# A helical minibinder against CheW

Target, the bacterial chemotaxis protein CheW: MSTLQKEQYIELAVGQETCAIRIEEVHEIIKMLSITDIPFSRNEVKGVVNLRGKVVCVMSLRNLLGMPDEPHTRATRIVVVRYRDEFVGLIVDKVNKVTTYGEIHPPSSGQGRGREGVFMGIGQREDQLIGILKLEEILGG

Starting binder, 67 residues: GKKEKEIEKMVDKNMVQFLNQYGFLVGPNIDVNSPEYNAFLRKALLKLAKEYVKEQKEFKKKLKEQQ

The site combined a largely hydrophobic strand surface on CheW, including V48, V55 and C57, with a loop running through I38, P39 and F40. The binder covered it with two helices and their connecting loop. All structures and outcomes here were computed, and no affinity was measured. Each mutant was compared with the parent sequence, meaning the best design up to that point.

## Helix 1 and the connecting loop

The first mutant, Y to I at position 22, was disfavored by the calculation. The tyrosine had rested on target C57 and hydrogen-bonded to the backbone of target F87. Isoleucine is shorter and has no hydroxyl, which may explain why no reliable pose emerged.

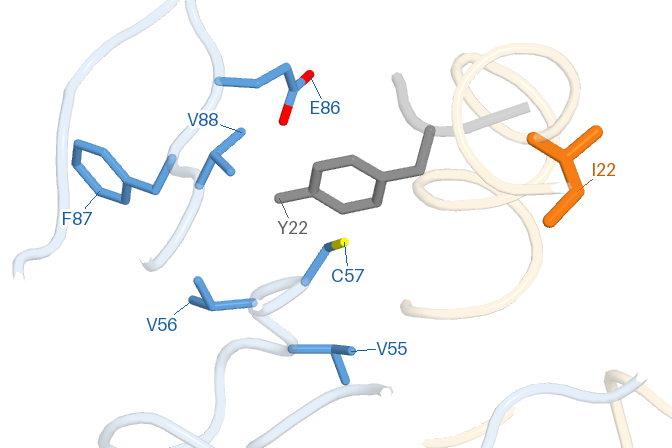
Y to I at position 22 near target C57 and F87, with the old side chain gray, the new one orange and target residues blue. These views use one predicted model apiece and draw its polar contacts as dashes; some don't hold up in repeat predictions, and the text doesn't count them.

Combining N to D at position 14, G to A at 27 and I to E at 30 gave a large predicted loss. The binding mode became uncertain. Binder N14 and I30 had lain against target V55 and F40, respectively, so placing charges on those greasy surfaces was a plausible cost.

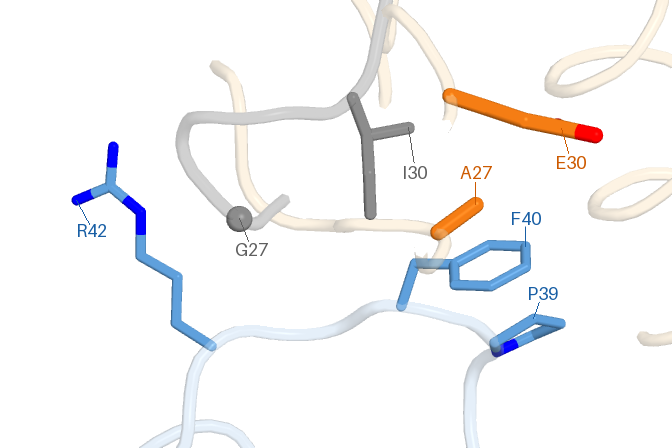
I to E at 30 and G to A at 27, laid onto the parent's pose near target P39, F40 and R42.

With F to Y at position 18, F to M at 24 and F to Y at 40, computed binding fell sharply. The phenylalanines had met target I38 and V48, L139, and P39, respectively. A hydroxyl may have been hard to bury in such nonpolar surroundings, but no dependable complex was available to show it.

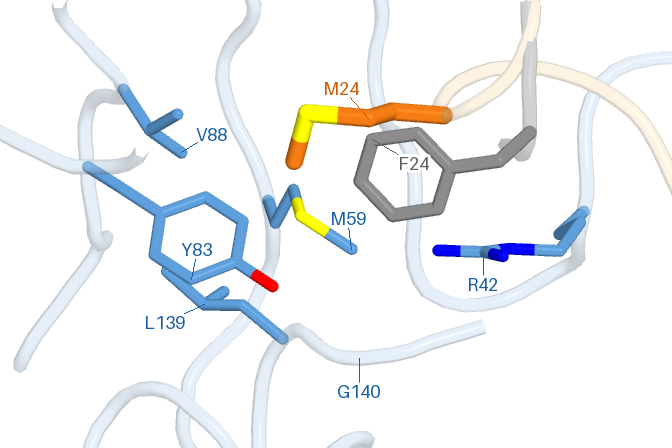
F to M at position 24 near target M59, Y83 and L139.

## Helix 2 and the surface around N50

Y to F at position 22, L to D at 48 and Y to Q at 52 were together strongly disfavored by the calculation. The mutant, which could not be placed reliably, lacked the hydroxyl that had reached the target F87 backbone. It also carried a charge where leucine had covered target V49, N50 and V55. Either could have hurt.

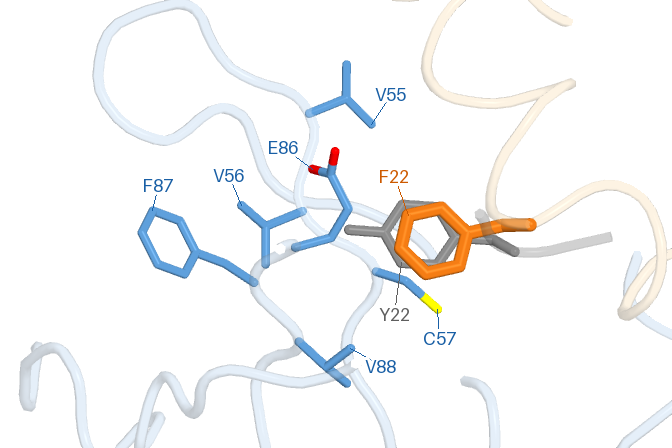
Y to F at position 22 near target C57 and F87.

Y to I at position 52, alone, produced a predicted gain and entered the parent sequence. Isoleucine kept the tyrosine's packing on target N50 and G53 but gave up target R52, while binder E55 gained a hydrogen bond to N50. The more compact side chain may have let the helix settle closer.

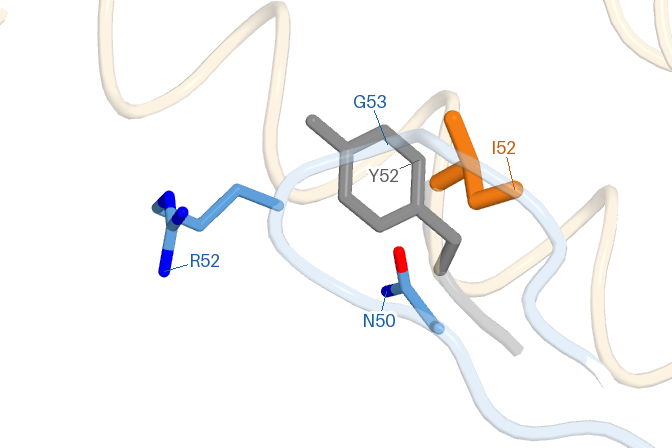
Y to I at position 52 beside target N50, R52 and G53.

## Along both helices

Computed binding dropped steeply for N to S at position 14, F to I at 24 and Y to L at 37, and the pose was left unresolved. Binder Y37 had packed on target P39 and F40 and hydrogen-bonded to the P39 backbone, a bond that leucine's side chain cannot make. Serine also offered less surface to target V55.

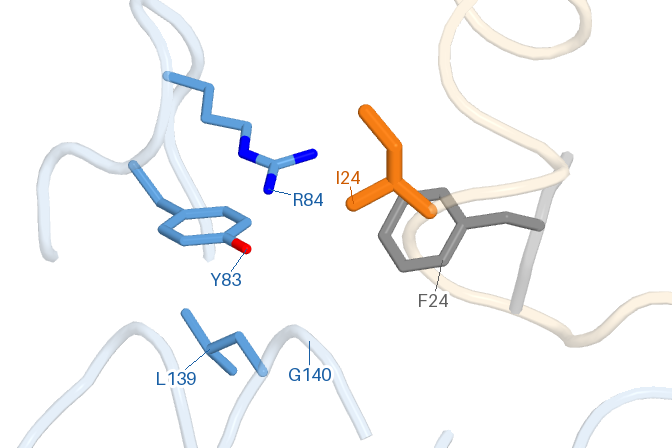
F to I at position 24 near target Y83, L139 and G140.

L to V at position 25, A to F at 44 and L to A at 48 brought a large predicted loss, with no trustworthy pose. The leucines had covered target V45 and C57, and N50 and V55. Shortening them may have left gaps, while phenylalanine may have crowded target residues T36, D37 and P39, which alanine had only grazed.

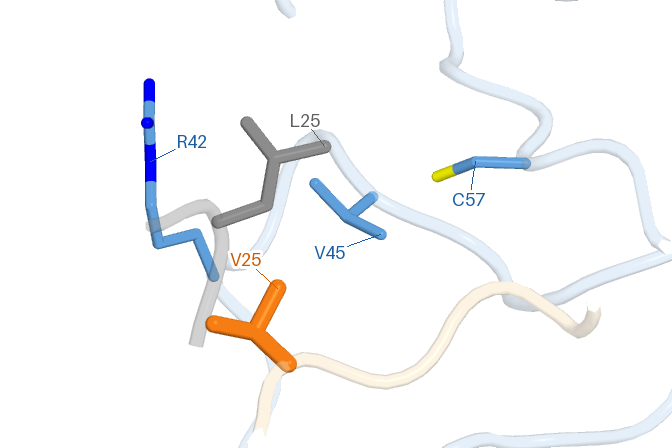
L to V at position 25, laid onto the parent's pose near target R42, V45 and C57.

The calculation disfavored Q to E at position 17. Glutamine had hydrogen-bonded to the target V55 backbone, whereas glutamate made no lasting contact, probably because it lacks the amide donor. The backbone bond between binder G27 and target F40 also disappeared.

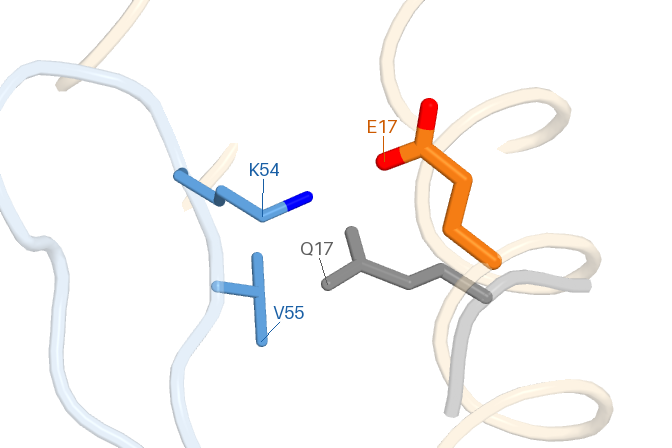
Q to E at position 17 beside target K54 and V55.

A mutant with F to Y at position 18, Y to H at 22 and L to Y at 25 suffered a steep predicted loss and had no convincing pose. It added hydroxyls where the binder had met target I38, V48 and V45. Histidine was perhaps also too short to reach the target F87 backbone.

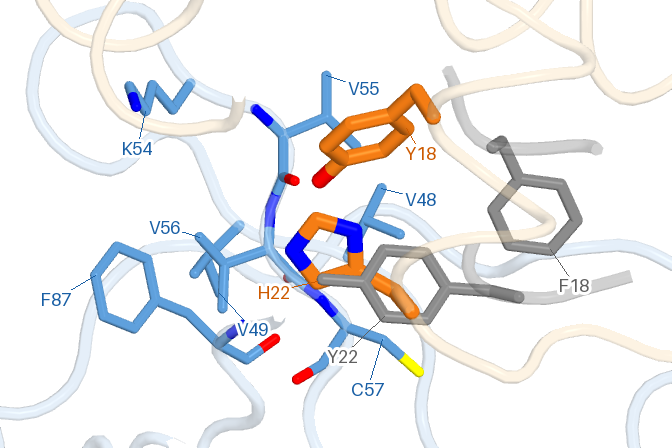
Y to H at 22 and F to Y at 18, laid onto the parent's pose near target V48, C57 and F87.

F to I at position 18, E to Y at 51 and I to V at 52 sent computed binding far down. Smaller side chains may have thinned the packing on target I38 and V48 and on N50 and G53, though the pose was too uncertain to tell. Binder E51 had merely brushed target N50.

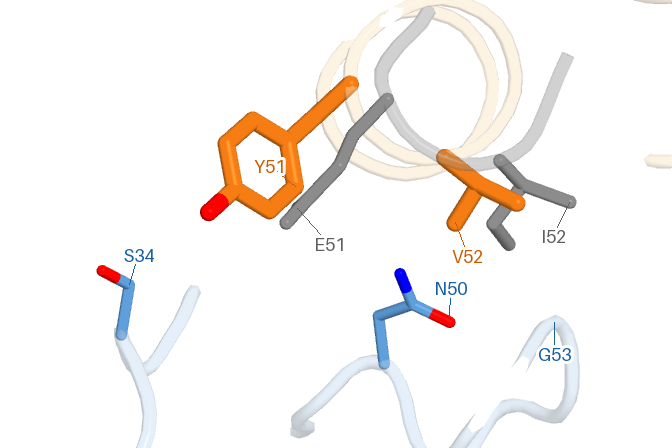
I to V at 52 and E to Y at 51 near target S34, N50 and G53.

The single substitution F to H at position 24 lowered computed binding. Both rings only skimmed target R42, L139 and G140, so local contacts explained little. Elsewhere, binder L25 gained a backbone hydrogen bond to target R42, but binder Q17, G27 and Y37 lost their bonds to the target backbone, suggesting a wider shift.

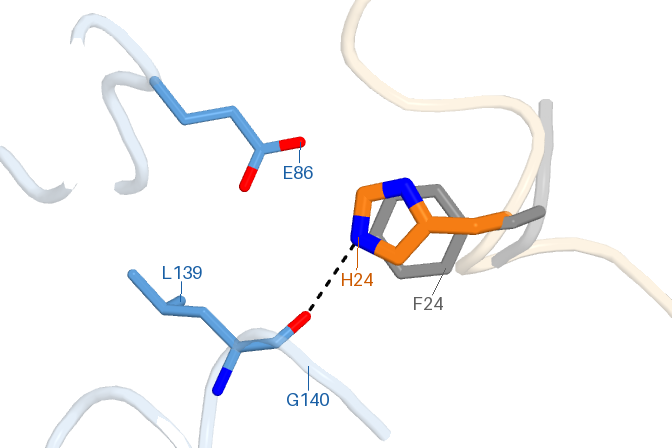
F to H at position 24 near target E86, L139 and G140.

For F to W at position 18, Y to L at 37 and L to I at 41, the predicted loss was large. No pose was well supported. Tryptophan may have overfilled the space by target I38 and V48, leucine removed the hydroxyl facing target P39, and isoleucine reshaped a side chain that had lain on I38.

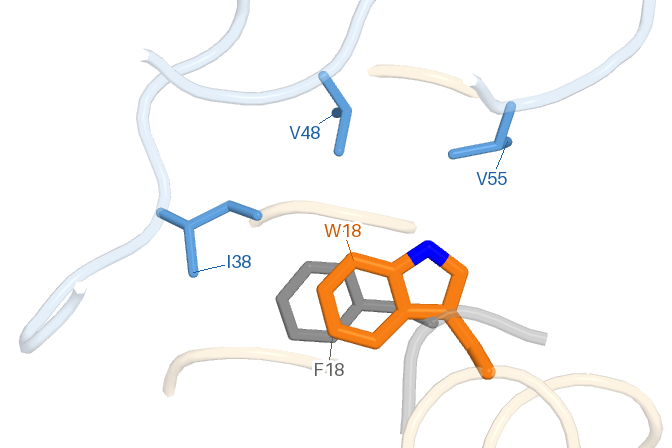
F to W at position 18 near target I38, V48 and V55.

The calculation weighed heavily against Y to W at position 22, L to W at 25 and Y to F at 37. It found no settled binding mode. Neighboring tryptophans may have competed for room over target C57, and the tyrosine hydroxyls that had reached the target F87 and P39 backbones were gone.

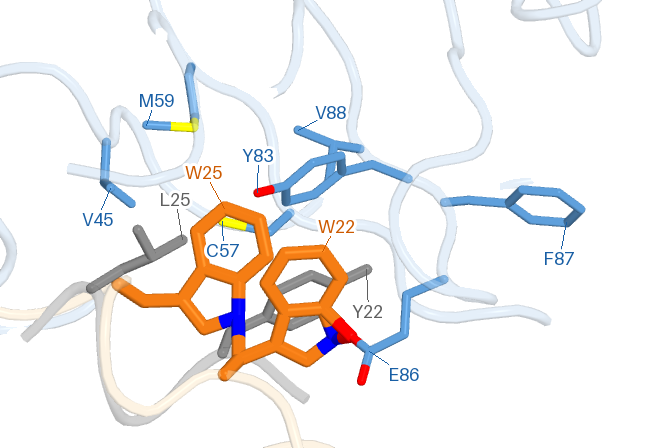
L to W at 25 and Y to W at 22 near target V45, C57 and F87.

## The CheW loop and the patch around V55

N to V at position 14, F to Y at 24 and G to R at 27 raised computed binding, and all three joined the parent sequence. Valine kept the contact with target V55 using a nonpolar side chain, and the backbone of binder Y24 bonded to target R42. Arginine preserved glycine's backbone bond to target F40, added packing on F40 and S41, and hydrogen-bonded to the S41 backbone. Binder A44 and L45 also gained contact with target P39 and I38. Fuller coverage of this loop probably helped, although no substitution was isolated.

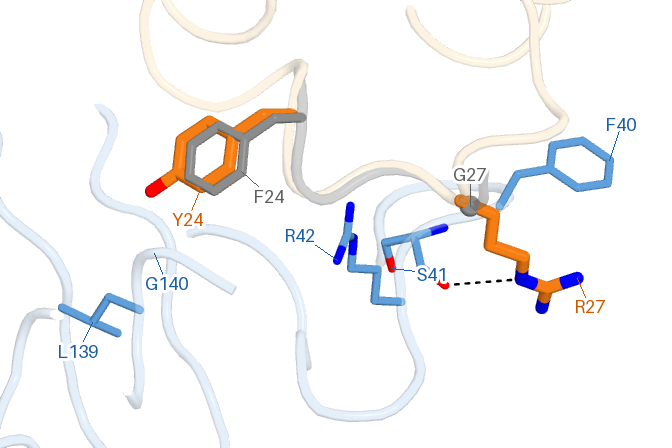
G to R at 27 and F to Y at 24 near target F40, S41 and R42.

Q to E at position 17, Q to A at 21 and F to I at 40 were favored by the calculation and carried forward together. Glutamate again lost the bond to the target V55 backbone. Alanine still touched target E86 but gave up glutamine's hydrogen bond to it. Binder I40 kept the packing on target P39 and F40, while binder Y37 stopped packing on P39. These contacts did not explain the gain, and the substitution at 17 had been disfavored alone in an earlier parent.

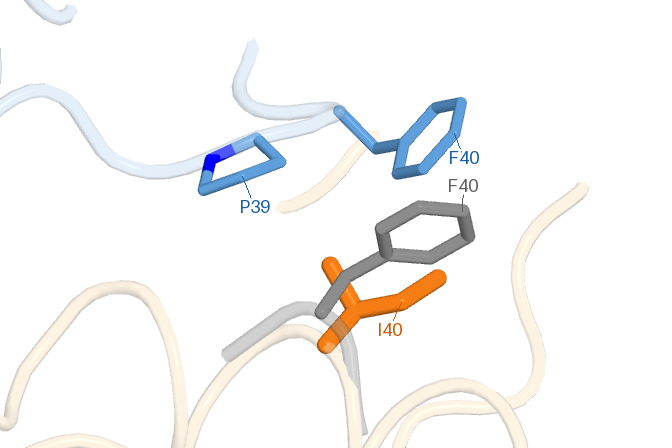
F to I at binder position 40 beside target P39 and F40.

A large predicted loss followed F to L at position 18, V to W at 26 and I to V at 52. Leucine held target V48 but no longer reached I38, which binder L45 also lost. Tryptophan met I38 instead of target F40, where valine had sat, and position 52 kept its partners. Disrupted packing around I38 seemed the likeliest cause.

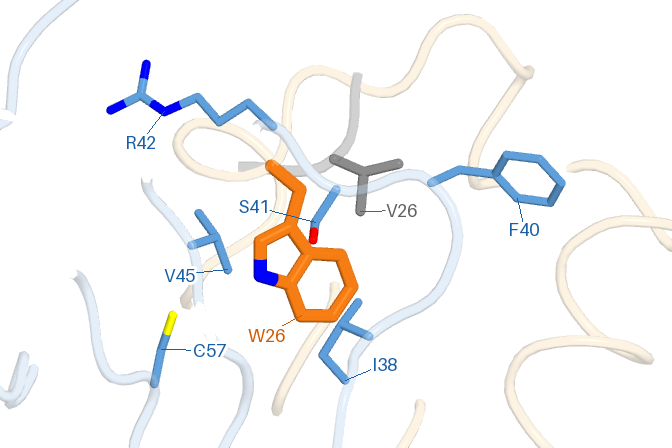
V to W at position 26 near target I38, F40 and V45.

L to H at position 41, L to W at 48 and I to Q at 52 were strongly disfavored by the calculation, leaving no credible pose. Polar groups replaced the aliphatic contacts with target I38 and with N50 and G53, and tryptophan may have been too bulky between target N50 and V55.

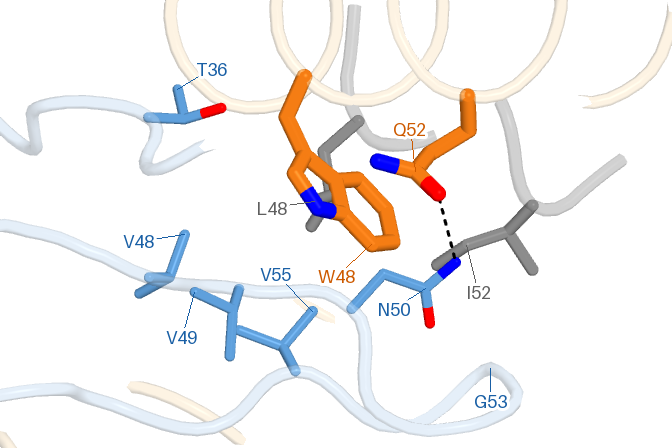
L to W at 48 and I to Q at 52 near target N50, G53 and V55.

## What the predictions favor on CheW

The best design overall: GKKEKEIEKMVDKVMVEFLNAYGYLVRPNIDVNSPEYNAILRKALLKLAKEIVKEQKEFKKKLKEQQ

It carried V14, E17, A21, Y24, R27, I40 and I52. Its computed binding was far above that of the starting binder, and its interface was modelled with confidence.

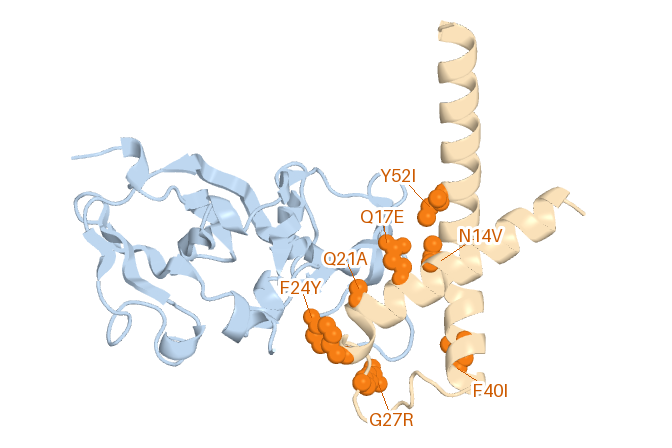
The final complex, with the target pale blue, the binder pale orange and side chains that differ from the start as orange spheres.

The predictions favored a closely fitted hydrophobic center: binder F18 on target I38 and V48, L25 on V45, C57 and M59, L41 and L45 on I38, and V14 and L48 on V55. They also favored tyrosines at binder positions 22 and 37, which combined packing with hydrogen bonds to the target backbone.

At the edges, the preferred design gathered binder V26, I30, I40 and the long side chain of R27 around target F40, with R27 also bonding to the loop's backbone. Binder I52 suited target N50 and G53 better than tyrosine, with binder E55 as a polar partner for N50.

The calculations argued against isoleucine at 22 and histidine at 24, each tested alone. Combined mutants suggested, less directly, avoiding charges on the hydrophobic patches, shortened leucines, tryptophans in the center and the loss of either tyrosine hydroxyl. Every mutant that replaced binder F18, Y22, L25, Y37 or L48 lowered computed binding, although most carried other substitutions too.